Client: A phenylalanine on a loop stands out in this site on dephospho-CoA kinase from Muribaculaceae.

The target sequence is: MASRLIAITGGIGSGKSVVSRILKVMGYAVYDTDTQARRLMNQSADVKARLVACFGPEIYHNGLLNAPRLSQIVFGNNEALSCLNGIVHPAVRCDLRQWAGRCQSRYAFVETALLYESRLCDIVDSIWKVTAPLTTRVQRVMARNGLTEAEVLARIEAQAAEDRVNEKTHIIVNDGIEALLPQVMRLLK

The starting nanobody is: QVQLVESGGGSVQAGGSLRLSCAASGSTLSNLNLAWFRQAPGKGREGVAVIIGSAHVSDAVKGRFTISQDNAKNTLYLQMNSLKPEDTAMYYCAAEDKDERSFLGQFRMNFDYWGQGTQVTVSS

How do they meet?

Consultant: All structures and binding effects here are predictions, not experimental findings. Numbering each chain sequentially, that phenylalanine is target F75, surrounded by binder A35, F37, V50, M109 and F111. The binder's CDR2 loop meets target Q72, while CDR3 reaches from target D34 to R155. Each design mutates the best binder so far, the reference.

Client: What would you anticipate from D59Y with F103W?

Consultant: A predicted decline in binding. In CDR2, Y59 gains packing against target Q72 and F75. In CDR3, W103 keeps the phenylalanine's contacts and adds target A67. However, binder I52 and S54 lose their hydrogen bonds to target Q72, which may outweigh the added packing.

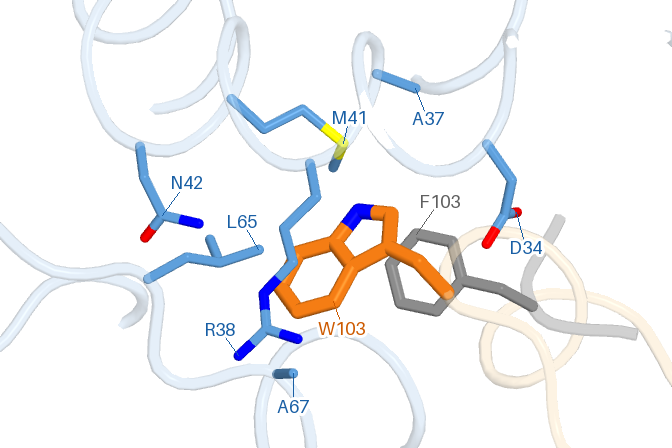
F103W is shown near target D34, M41 and A67, with the old side chain gray, the new one orange and target residues blue. These views use one predicted model apiece and draw its polar contacts as dashes; the text goes by what most predictions agree on, which may be fewer bonds.

Client: Would D99K tighten or loosen the grip?

Consultant: It is predicted to tighten it, so this becomes the reference. Neither side chain at this CDR3 position touches the target consistently, so contacts don't explain the gain.

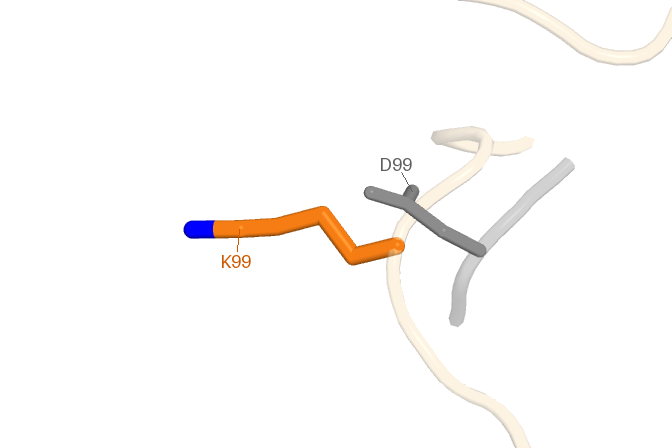
D99K is shown with no target residue close enough to draw.

Client: Would S102N with F103V outcompete the reference?

Consultant: No, it is expected to lose badly. Binder N102 settles against target D34, but where F103 covers target A37, R38, M41 and L65, valine reaches only M41. CDR3 also loses backbone hydrogen bonds to target D34 and S71. The ring may seat the loop, though neither mutation is tested alone.

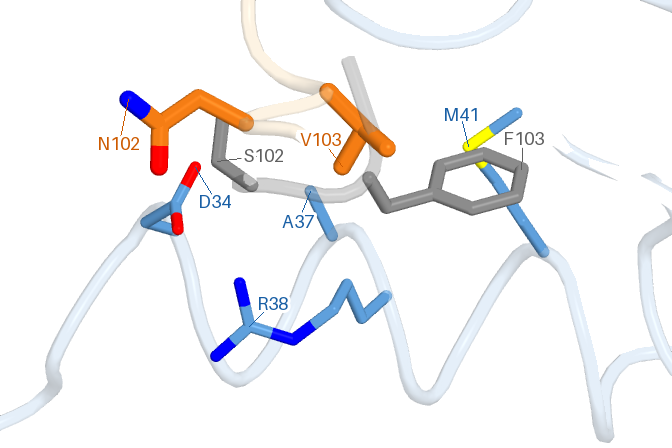
S102N and F103V are shown near target D34, A37, R38 and M41, with the old binder overlaid on the new pose.

Client: After F107S and N110Y, how well does it bind?

Consultant: Far less well, by prediction. Binder F107 nestles among target M41, A67, L70, S71 and L84, whereas serine only grazes target V74 and L81. Binder Y110 gains contact with target R155, and the pose shifts. Vacating that largely hydrophobic pocket is a plausible cause.

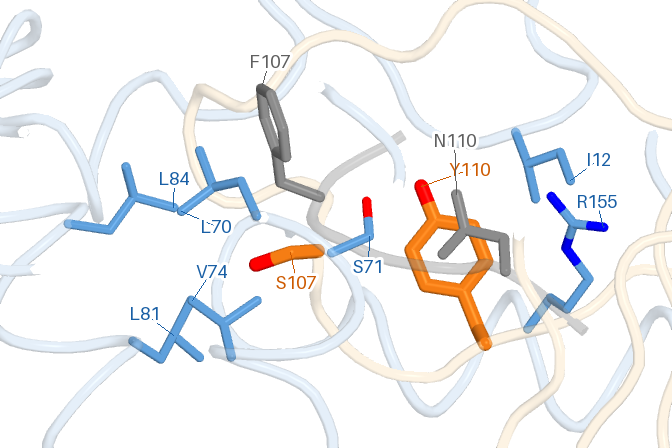
F107S and N110Y are shown with target L70, V74, L81, L84 and R155.

Client: Does H56Y with D97N retain less affinity than the reference?

Consultant: No, its predicted affinity is higher, and both carry forward. In CDR2, Y56 trades histidine's hydrogen bond to target Q72 for added packing on target R69. In CDR3, D97 has no lasting contact, whereas N97 rests on target L147 and hydrogen-bonds to target E151 and R155. A neutral amide probably suits that glutamate better than an acid does, but either mutation could be responsible.

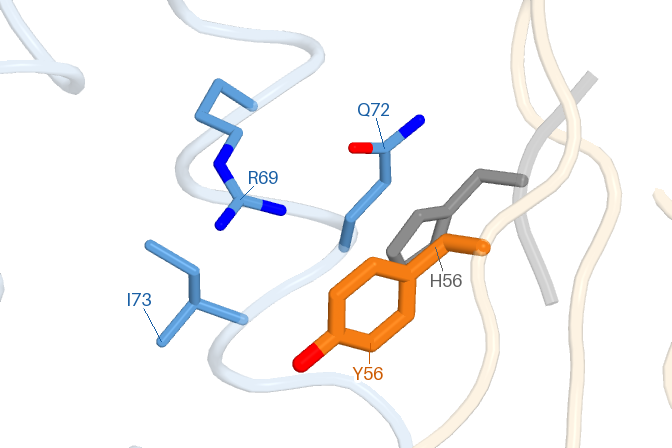
H56Y is shown with target R69, Q72 and I73.

Client: What would you expect from I52V with S54D?

Consultant: A decline in computed binding. Binder I52 and S54 both hydrogen-bond to target Q72, and the isoleucine also lies against target P68 and S71. Neither replacement keeps a stable contact, suggesting this stretch of CDR2 loses its footing.

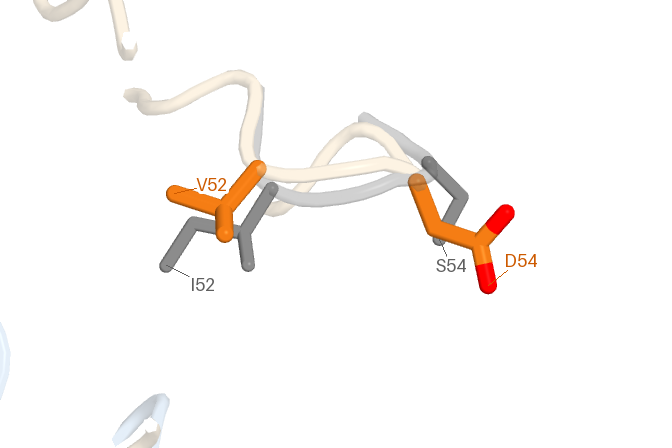
I52V and S54D are shown with the old binder overlaid on the new pose and no target residue close enough to draw.

Client: Would A55P tighten or loosen the hold?

Consultant: Neither, the predictions suggest, so the reference stays. Alanine and proline alike only brush target Q72 from CDR2.

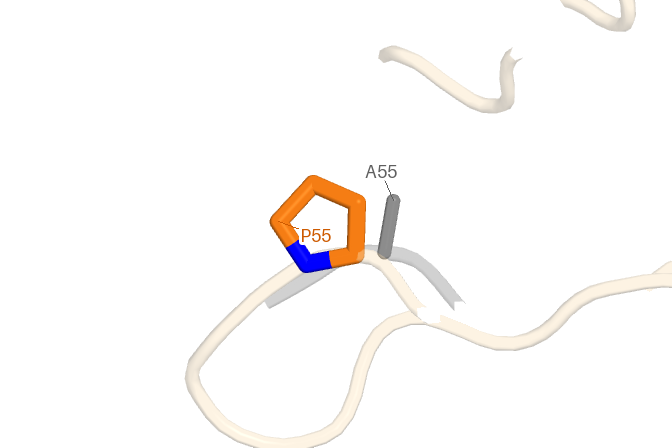
A55P is shown with no target residue in drawing range.

Client: Would N31D outcompete the reference?

Consultant: Plausibly not; they look evenly matched as modelled, so it is dropped. This CDR1 position has no persistent target contact either way.

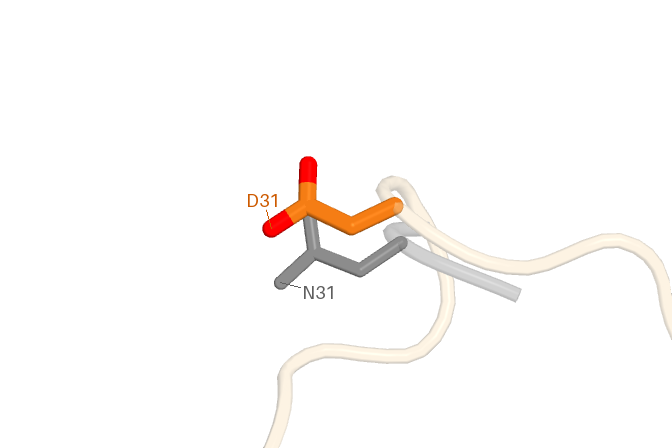
N31D is shown with no target residue near enough to include.

Client: How well does it bind after E100L?

Consultant: About as well, by prediction, so the reference stands. In CDR3, leucine swaps a hydrogen bond to target N145 for packing on target I12, L147 and R155, plus a backbone hydrogen bond to that arginine. Meanwhile binder N97 lets go of target L147 and E151, perhaps cancelling the gain.

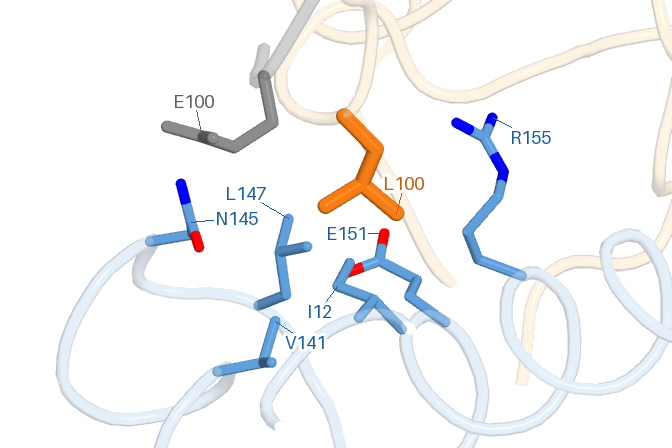
E100L is shown with target I12, N145, L147 and R155.

Client: Does V50I with L104N retain less affinity?

Consultant: Yes, far less is predicted. In the reference, binder V50 touches target F75, while binder L104 touches target A37 and bonds through its backbone to target D34. Extra bulk or polarity could disturb these contacts, but no reliable pose emerges to check that.

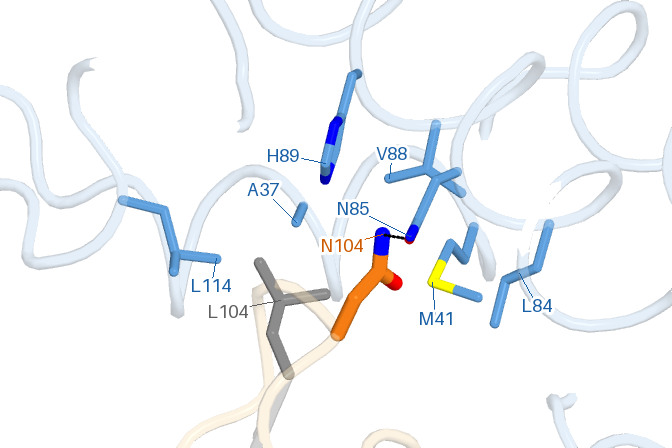
L104N is shown with target A37, M41, V88 and L114.

Client: What outcome would you anticipate for R101K?

Consultant: Essentially no predicted change, so it isn't kept. Binder R101 sits near the similarly positive target R155, and lysine, still positive, only skims it.

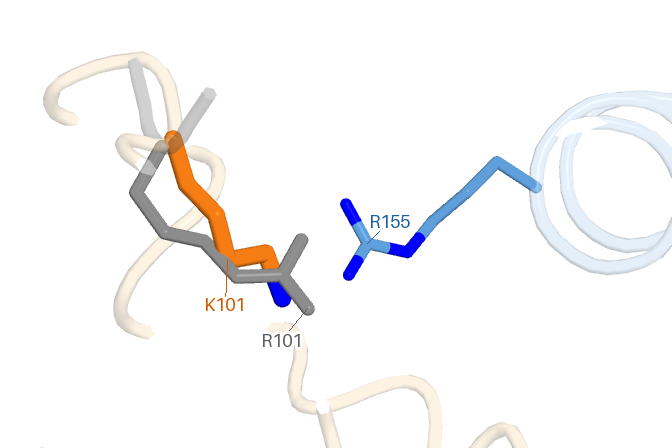
R101K is shown beside target R155.

Client: Would N110P strengthen or weaken the grip?

Consultant: Neither, as modelled, and the reference stays. Binder N110 grazes target A154, R155 and A158; proline rests against that last alanine without evident benefit.

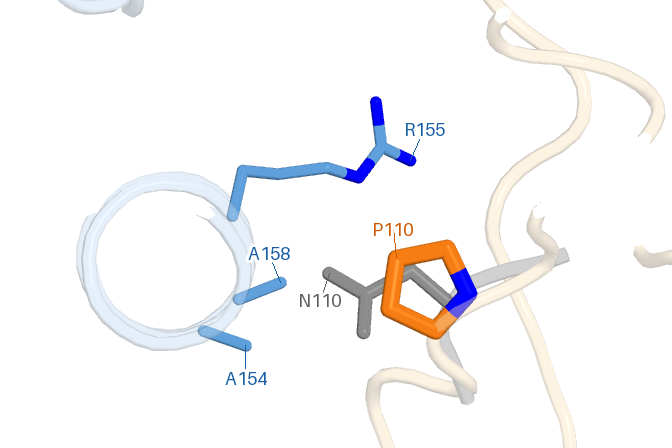
N110P is shown with target A154, R155 and A158.

Client: Would R108Y beat the reference for the target?

Consultant: No, it is predicted to lose by a wide margin. Binder R108 forms a salt bridge with target E117, which uncharged tyrosine cannot replace. That is the likely cost, although this design has no trustworthy pose.

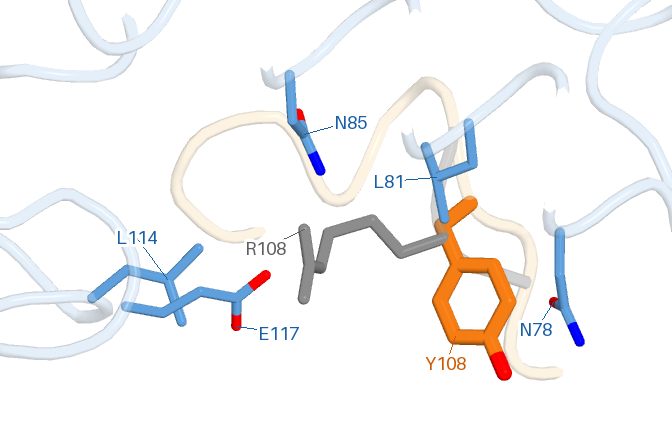
R108Y is shown with target N85, L114 and E117.

Client: After F107N and Y113F, how well does it bind?

Consultant: Much less well, the predictions say. Binder N107 leaves the phenylalanine's pocket, merely brushing target L81, and the pose moves. Binder F113 lacks tyrosine's hydroxyl and loses the hydrogen bonds to target T148 and E151. Both small polar replacements for binder F107 accompany large declines, though each comes with another mutation.

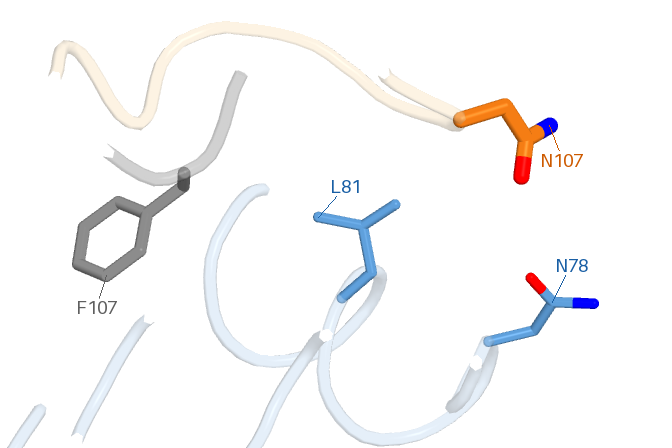
F107N is shown near target N78 and L81, with the old binder overlaid on the new pose.

Client: Does R101Y retain less affinity than the reference?

Consultant: No, predicted affinity is about the same, and it is set aside. Tyrosine removes a positive charge near target R155 but finds no lasting contact. Binder K99 approaches that arginine instead, and binder I52 loses contacts, possibly offsetting any relief.

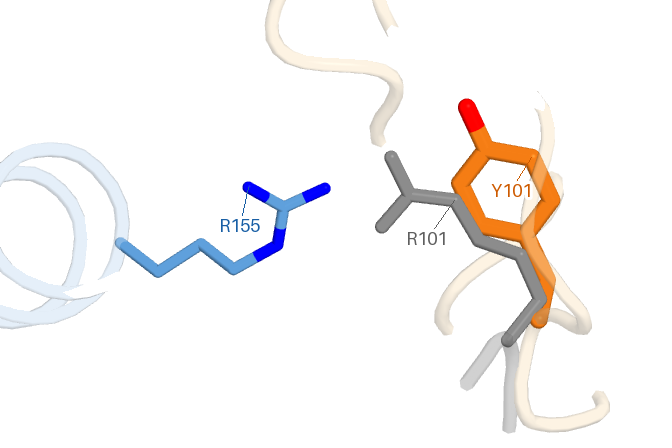
R101Y is shown beside target R155.

Client: What would you anticipate from M109H?

Consultant: A predicted improvement, making this the reference. In CDR3, methionine lies against target F75. Histidine keeps that contact, adds target S71 and V74, and hydrogen-bonds to the serine's backbone and side chain. A polar ring seems to suit this mixed surface, even though binder D112 loses its salt bridge to target R155.

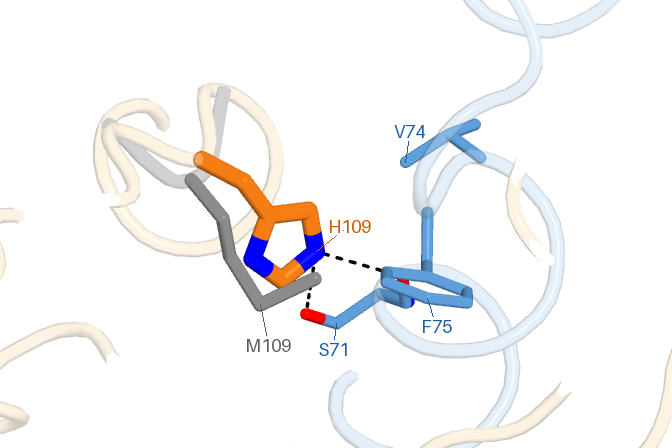
M109H is shown with target S71, V74 and F75.

Client: Would L32Y with E100L tighten or loosen the grip?

Consultant: Tighten it, by prediction, and both carry forward. In CDR1, Y32 hydrogen-bonds to target E151, where leucine has no stable contact. Binder L100 adds packing on target I12 and L147, and binder D112 regains its salt bridge. E100L alone is neutral on an earlier reference, so the gain may come from Y32 or the combination.

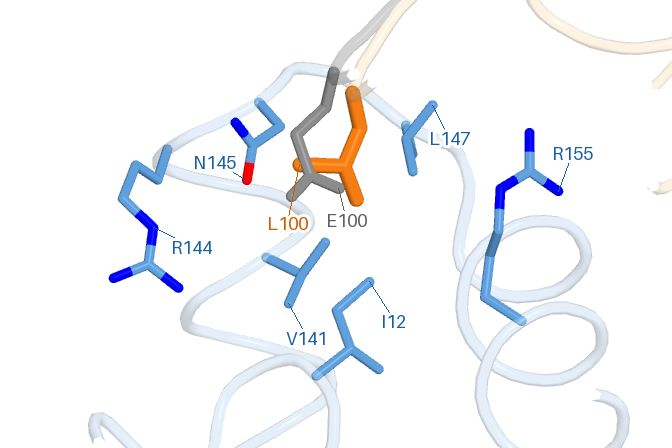
E100L is shown with target I12, V141, N145 and L147.

Client: Would Y56N with F103W outcompete that reference?

Consultant: No, it is expected to lose. Binder N56 keeps contact with target Q72 but gives up target I73. Binder W103 again adds target A67, while binder Y32 loses its hydrogen bond. Both designs with F103W decline, though neither isolates it.

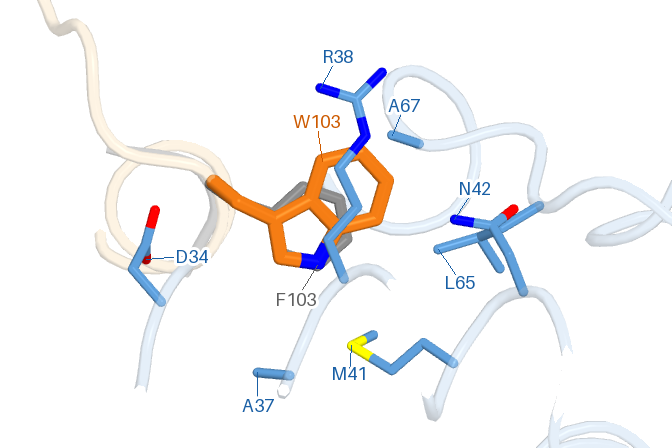
F103W is shown with target D34, R38, M41, L65 and A67.

Client: Which design is best overall?

Consultant: The one carrying L32Y, H56Y, D97N, D99K, E100L and M109H. It is predicted to bind far better than the start, with a confidently modelled interface.

Its sequence is: QVQLVESGGGSVQAGGSLRLSCAASGSTLSNYNLAWFRQAPGKGREGVAVIIGSAYVSDAVKGRFTISQDNAKNTLYLQMNSLKPEDTAMYYCAAENKKLRSFLGQFRHNFDYWGQGTQVTVSS

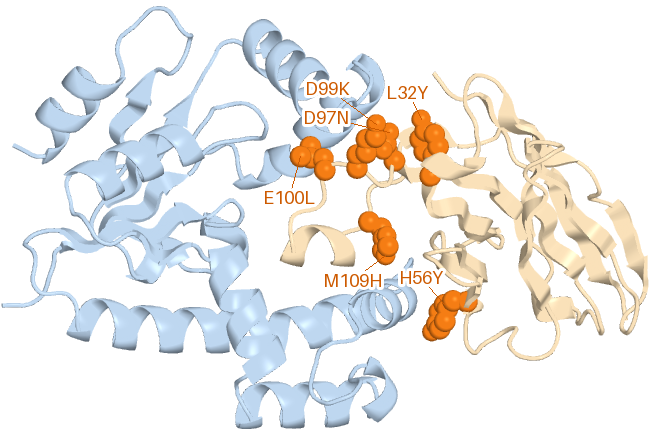
The whole final complex is shown with the target pale blue, the binder pale orange and side chains that differ from the start as orange spheres.

Client: So what does this target want from a binder?

Consultant: The predictions favor phenylalanines at binder 103 and 107 against the target's helices, leucine at 104, and arginine at 108 opposite target E117. They favor hydrophobic side chains around target F75, with binder H109 also bonding to target S71. Binder I52, S54 and Y56 hold target Q72, while neutral hydrogen-bond donors, binder Y32, N97 and Y113, meet target E151. Binder K99 is favored for reasons the contacts leave open.

They argue against shrinking the binder's F103 or F107, removing the charge at 108, or trading CDR2's hydrogen bonds for extra packing, though much of that evidence comes from paired mutations.